Editing a minibinder against an Actinomycetota Rieske protein

The target is a Rieske 2Fe-2S domain-containing protein from an Actinomycetota bacterium.

Target sequence: MDEANQDILACSVNELKDAGKYILNYCGEEIVLFWNQGEIKVINNICIHKKRKLSQGFILQNRVVCPGHQWAFNLDSGYCRERDRTQQIYQSRIENEKVIIEFIKPDPIDLPNCDKTI

Starting binder sequence: QEFTELEIRMLAAAYQAFQEQGEMPTEEQVEAGFIKFLAEERGGSKAAVKAAAAKLAAMSPRRRRLLLRYFRRYWRQSPRYQRFLRRQ

Computed backbone of the complex, before any changes:
């Protein structure tokens, strides 16, 4: 069984609604879930620019804005229009009042522009 | 009212600049935050500050009011503002 691509249990829907966000770590990825206008949005928590945490940013009109240099990522596509860069997003669903994330492990070859270890 | 990415970034920068205070920032404070962000995008010199202020002043009054209204609505939802209200 390939554990890299699998469904993971994040939290209950009520926990997410009450807190507004939820953070977890899986397979070396830090992931944040947001409760945004009645929808669940799931995105990698570590901004691709300078590794700041998106969970410490701001959600404005379906975008999360990184607290570092205000890169704004669309919560549906992960796209940052002004920089033409994309943050990893994840699909989710609700089963039995639990939030399930459809995790896809990033391909190590798809770590571009990394000349040194983080 | 859908804002441009620049306007979204302006709002976020202003919100971040005042996030440690509980009291609602004044319109002048919020606009100063917008100017600071726009100036920093241009290198942050005195000339950049002057250009940023001119850019904000050239924005239509209606658009400026929409940004300020959105900022205030967003601010009211913050935990720090909610704590400020409980202490009044």
């Amino acid at each position: 069984m390939d554990e890299a691509n699998q469904d993971i249990l994040a939290c209950s829907v009520n926990e997410l609604k009450d807190a507004g966000k939820y953070i977890l770590n899986y397979c070396g990825e830090e992931i944040v879930l947001f409760w945004n206008q009645g929808e669940i949005k799931v995105i990698n928590n570590i901004c691709i620019h300078k590794k700041r945490k998106l969970s410490q940013g701001f959600i404005l009109q379906n975008r999360v804005v990184c607290p570092g240099h205000q890169w704004a990522f669309n919560l549906d596509s992960g796209y940052c229009r002004e920089r033409d860069r994309t943050q990893q997003i994840y699909q989710s669903r609700i089963e039995n009042e639990k939030v399930i994330i459809e995790f896809i492990k990033p391909d190590p070859i798809d770590l571009p522009n990394c000349d040194k270890t983080i | 009212q859908e804002f441009t990415e620049l306007e979204i970034r302006m709002l976020a920068a202003a919100y971040q600049a005042f996030q440690e205070q509980g009291e609602m920032p004044t319109e002048e404070q919020v606009e100063a935050g917008f100017i600071k962000f726009l100036a920093e995008e241009r290198g942050g010199s005195k000339a950049a500050v002057k250009a940023a202020a001119a850019k904000l002043a050239a924005m239509s009054p209606r658009r400026r009011r929409l940004l300020l209204r959105y900022f205030r609505r967003y601010w009211r939802q913050s935990p720090r503002y909610q704590r400020f209200l409980r202490r009044q």

All structures here are predicted, and every effect on binding is computed from them rather than measured.

The first design makes the edit E5Q in the binder's first helix, where E5 lies against target A72, R81 and E82 and hydrogen-bonds to the R81 backbone. It comes out far behind the starting binder in the prediction, and no reliable complex emerges. Glutamine keeps the size of glutamate but loses the charge, so an acid may matter near the target's arginines. The starting binder remains the template on which edits are made.

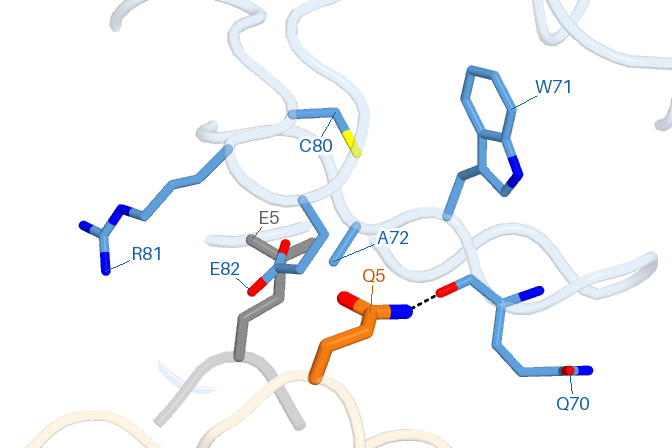
Binder edit E5Q near target A72, R81 and E82, with the old side chain gray, the new one orange and target residues blue. Only one of the repeated predictions is pictured each time, with dashes for its possible hydrogen bonds; the description keeps to bonds found in a majority of the models.

F3S alters the binder's N-terminal loop, where F3 rests against target Q61 and hydrogen-bonds to it through its own backbone. The calculation strongly disfavors the edit and cannot place the binder with confidence. Serine could make the same backbone bond, so the ring probably matters, perhaps by holding the loop in position.

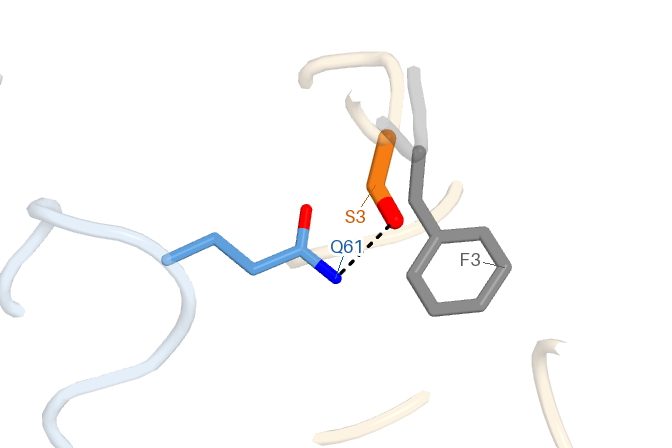
Binder edit F3S beside target Q61.

Next door, E2D shortens a binder residue that only grazes target Q61 and R63. This is predicted to impair binding severely, leaving the docking uncertain. Such light contacts do not explain so large an effect.

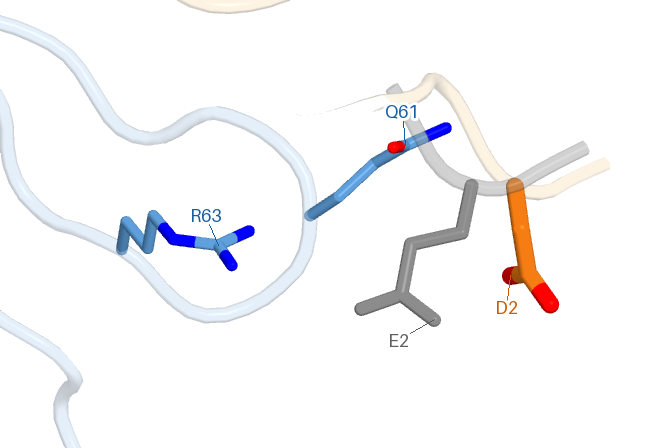
Binder edit E2D with target Q61 and R63.

E5F, L11I and A13S come together in the first helix. Binder E5 meets target A72, R81 and E82, L11 brushes target L60, and A13 sits against target Q70. The design falls behind in the prediction, without a dependable binding mode. Losing the acid at position 5 is a plausible cause, but the edits cannot be separated.

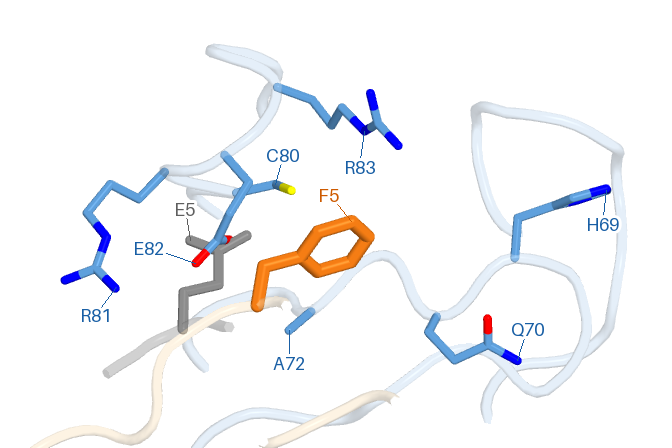
Binder edit E5F among target Q70, A72, R81, E82 and R83.

In the fourth helix, Y70H replaces a tyrosine that leans on target L60 and Q61 and hydrogen-bonds to the Q61 backbone. The calculation disfavors it. Histidine makes no lasting contact with the target, and binder I8 loses touch with Q61. A small polar ring may be a poor neighbor for the nonpolar L60.

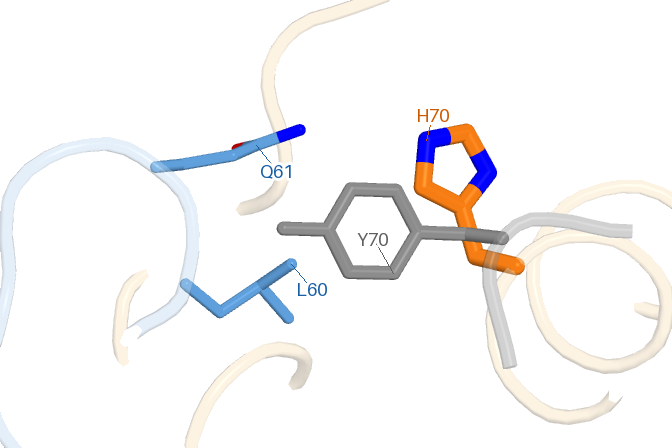
Binder edit Y70H beside target L60 and Q61.

Y15R changes a first-helix tyrosine that lies against target F58. Binding is predicted to suffer badly, and the complex is too uncertain to read. A flexible, charged side chain is probably a poor substitute for a ring against this aromatic surface.

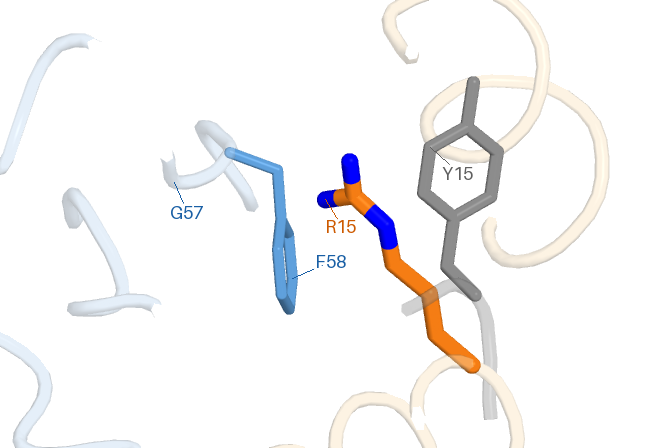
Binder edit Y15R near target G57 and F58.

E2Y returns to the binder glutamate that skims target Q61 and R63. The prediction puts it about level with the template, and it is not kept. The tyrosine lies along R63 and hydrogen-bonds to it, so added contact need not mean added benefit. Position 2 does not seem to require a negative charge.

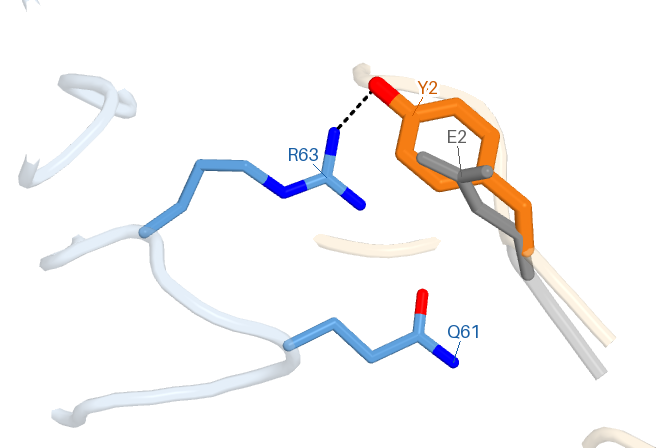
Binder edit E2Y with target Q61 and R63.

Q16F replaces a first-helix glutamine that touches target F58 and P67 and hydrogen-bonds to Q70 and the P67 backbone. It comes out ahead in the prediction and becomes the template. The ring settles against target G57, F58, C66 and P67, a largely nonpolar patch where burial probably repays the lost hydrogen bonds. Elsewhere, binder F3 reaches target L60, R9 reaches A72 and L11 reaches F58, while binder E5 eases away from R81 and E82, and I8 from Q61.

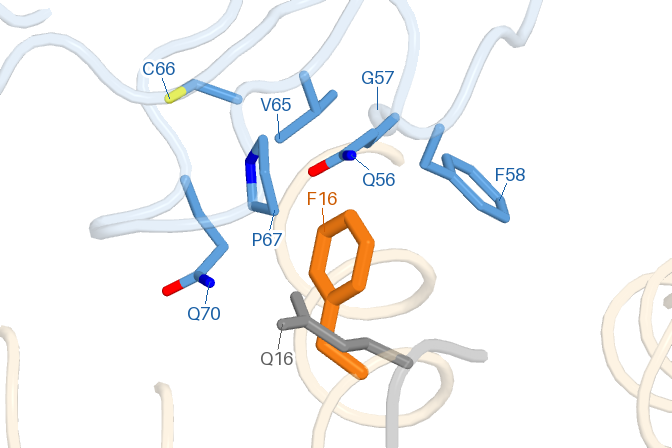
Binder edit Q16F among target G57, F58, C66, P67 and Q70.

The next design combines E2D, R9E and F16I. Binder E2 is in faint contact with target Q61, and F16 covers the patch just described. Binder R9 hydrogen-bonds to the target's Q70 backbone and lies against A72 and E82, near the like-charged R83. The calculation heavily disfavors the combination and yields no trustworthy arrangement. An acid at position 9 could repel target E82, and isoleucine covers less than a ring, but E2D fared badly alone, so neither can be singled out.

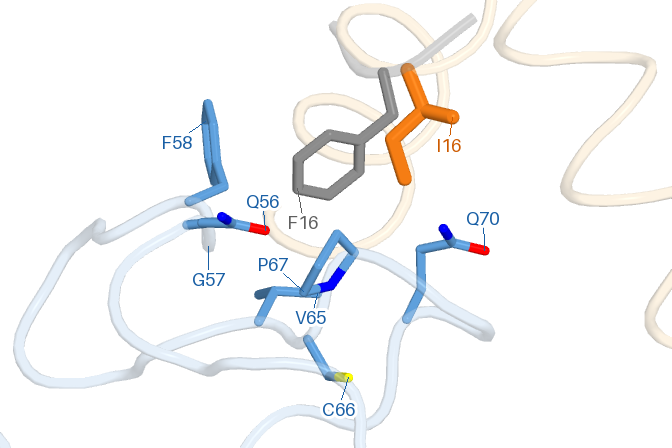
Binder edit F16I, laid onto the earlier design's pose, with target G57, F58, V65, C66 and P67.

E5D shortens the binder glutamate, which in this template forms a salt bridge with target R63 but also sits close to the negative E82. The edit is predicted to improve binding and is carried forward. Aspartate keeps the salt bridge, and its shorter reach may ease repulsion from E82. Together with the glutamine and phenylalanine designs, this suggests that the charge is worth keeping and the length is not.

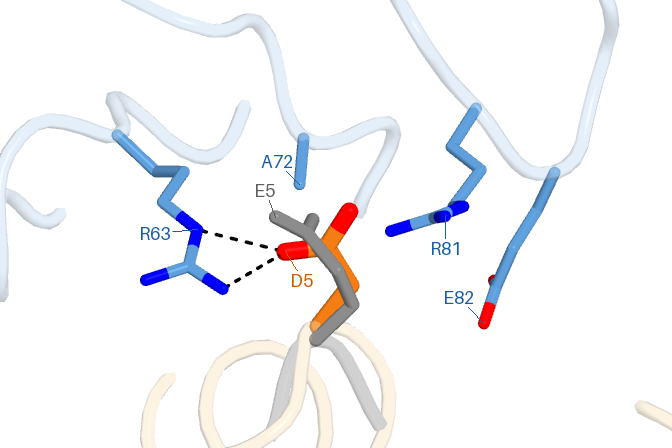
Binder edit E5D with target R63, A72, R81 and E82.

Y74R is in the fourth helix, where the tyrosine rests on target F58 and hydrogen-bonds to the backbone of I59, in a strand. The design lands far behind in the prediction. Arginine only grazes I59 and the binder shifts, gaining some first-helix contacts but losing the bridge from binder D5 to target R63 and the bond from binder R9 to the Q70 backbone. The tyrosine probably helps fix how the whole binder sits.

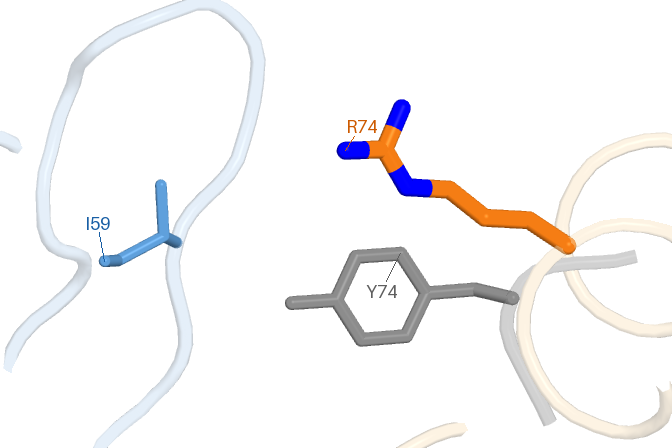
Binder edit Y74R near target I59, with the old binder laid onto the new pose.

Y74W puts a larger aromatic in place of the same tyrosine, the partner of target F58 and the I59 backbone. It is strongly disfavored by the calculation. Tryptophan touches F58 and L60 but misses the bond to I59. Binder L11 and A12 lose F58 and binder F3 loses L60, despite new hydrogen bonds from binder L6 and R9. Aromatic character alone seems insufficient; tyrosine's shape and hydroxyl probably both count.

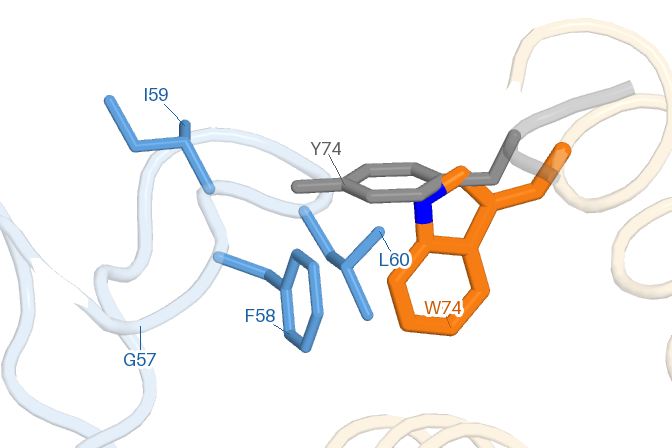
Binder edit Y74W with target F58, I59 and L60.

L6F enlarges a first-helix residue that just reaches target E82. Predicted binding is essentially unchanged, and the template stays. The ring is as marginal as the leucine, suggesting a position at the rim. Binder Y74 gains contact with target I59, while binder E41 loses a salt bridge to target R83.

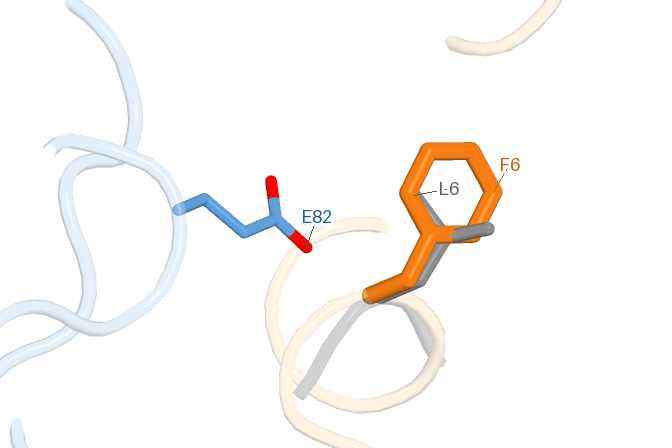
Binder edit L6F near target E82.

E2M, Y70I and R80G are made together. Binder E2 brushes target Q61, Y70 lies against target L60, and R80, in the fifth helix, has no persistent partner on the target. The calculation favors this design, and all three edits enter the template. M2 hydrogen-bonds to Q61 through its backbone, I70 only skims L60, and G80 stays clear of the target. Binder F16 adds target V65 and Y74 adds L60, while F3 no longer leans on Q61. Closer nonpolar packing may explain the gain, though no single edit can take the credit. Tyrosine at position 70 is evidently dispensable in this setting.

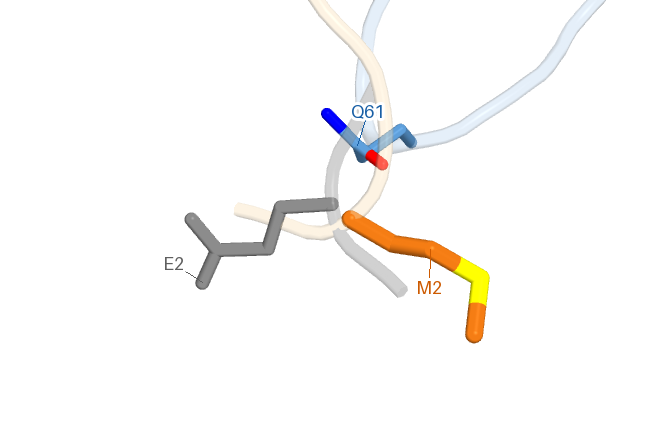
Binder edit E2M beside target Q61.

A13K lengthens the first-helix alanine that sits against target Q70. It is predicted to impair binding and is dropped. Lysine still meets Q70, but binder F16 loses target V65 and Q70, and binder I8 loses R63. The longer side chain probably nudges the helix out of its close fit.

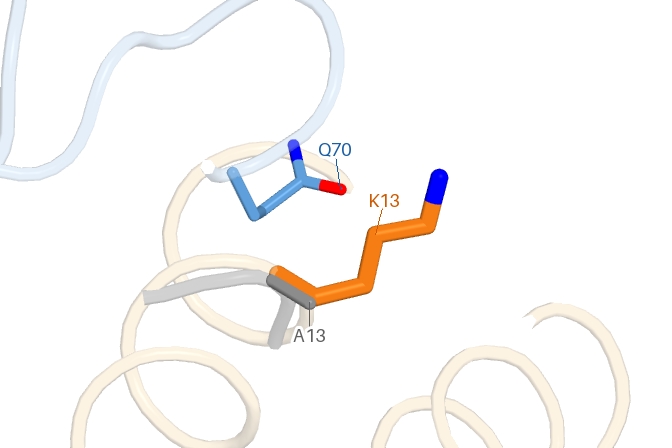
Binder edit A13K beside target Q70.

W75Y changes a fourth-helix residue with no regular contact with the target. The calculation shows no clear preference, and the tryptophan stays. Tyrosine does not engage the target either, which fits the outcome. Binder F3 regains its contact with target Q61, while binder Y74 loses its bond to the I59 backbone, so that bond alone may not be decisive.

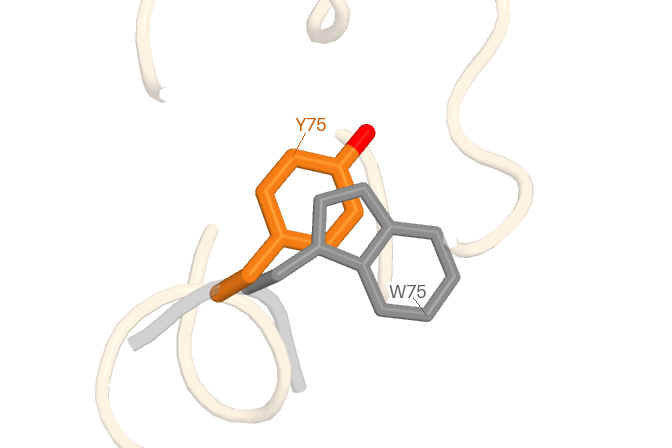
Binder edit W75Y, with no target residue close enough to be drawn.

L11I reshapes a first-helix leucine that now touches target F58. It comes out roughly even in the prediction and is not adopted. Isoleucine keeps the contact, so either aliphatic side chain seems to serve. Binder I70 moves against target L60, and Y74 again loses its bond to target I59.

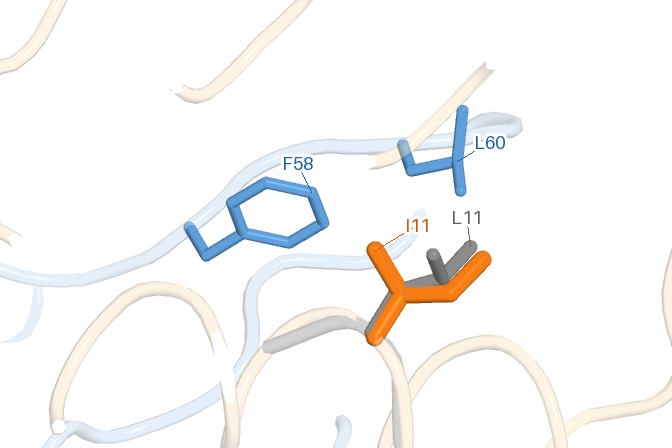
Binder edit L11I with target F58 and L60.

Another design joins F37M, E41H and Y74L. In the binder's second helix, F37 lies against target Q70 and E41 grazes R83, while binder Y74 covers target F58 and L60 and bonds to the I59 backbone. The prediction puts it far behind the template. M37 and H41 make no sustained target contact, and L74 keeps the nonpolar contacts without the hydrogen bond. Despite a few new contacts elsewhere, the bond from binder F3 to target Q61 and the bridge from binder D5 to target R63 disappear. The result fits the other replacements of Y74, though the second-helix edits may share the blame.

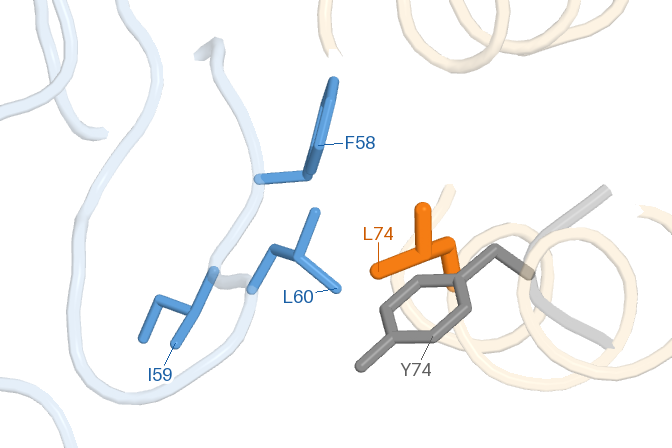
Binder edit Y74L with target F58, I59 and L60.

The best design overall carries E2M, E5D, Q16F, Y70I and R80G. It has a confidently modelled interface and comes out far ahead of the starting binder in the prediction.

Final binder sequence: QMFTDLEIRMLAAAYFAFQEQGEMPTEEQVEAGFIKFLAEERGGSKAAVKAAAAKLAAMSPRRRRLLLRIFRRYWRQSPGYQRFLRRQ

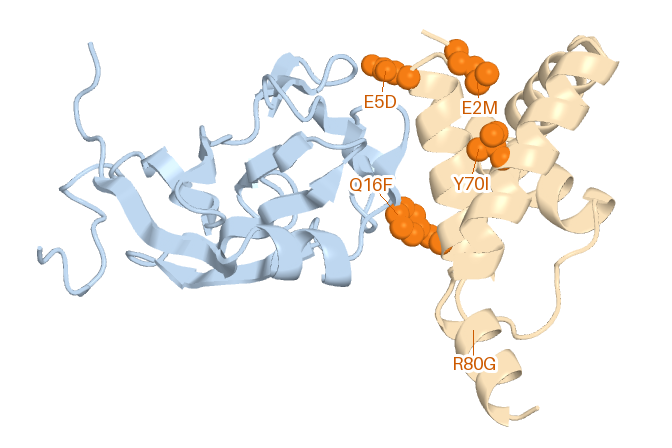
The whole final complex, with the target pale blue, the binder pale orange and side chains that differ from the start as orange spheres.

Against this target, the predictions favor nonpolar cover over F58, L60, V65 and P67, supplied by binder I8, L11, A12, Y15 and F16. Position 16 does better with phenylalanine than glutamine, position 15 with tyrosine than arginine, and position 13, against target Q70, with a small residue. Binder 74 is best left as tyrosine, lying on target F58 and L60 with its hydroxyl able to reach the I59 backbone.

Around that center, the predictions favor phenylalanine at binder 3, in the loop that holds target Q61, and a short acid at binder 5, which bridges to target R63 and R81 in the final model. Binder R9 and F37 also meet target Q70, though neither is tested alone. Binder positions 6, 11 and 75 tolerate the conservative or nonpolar swaps tried. The changes to avoid, by these calculations, are removing the charge at 5, replacing the aromatics at 3, 15 or 74, and placing aspartate at 2, lysine at 13 or histidine at 70.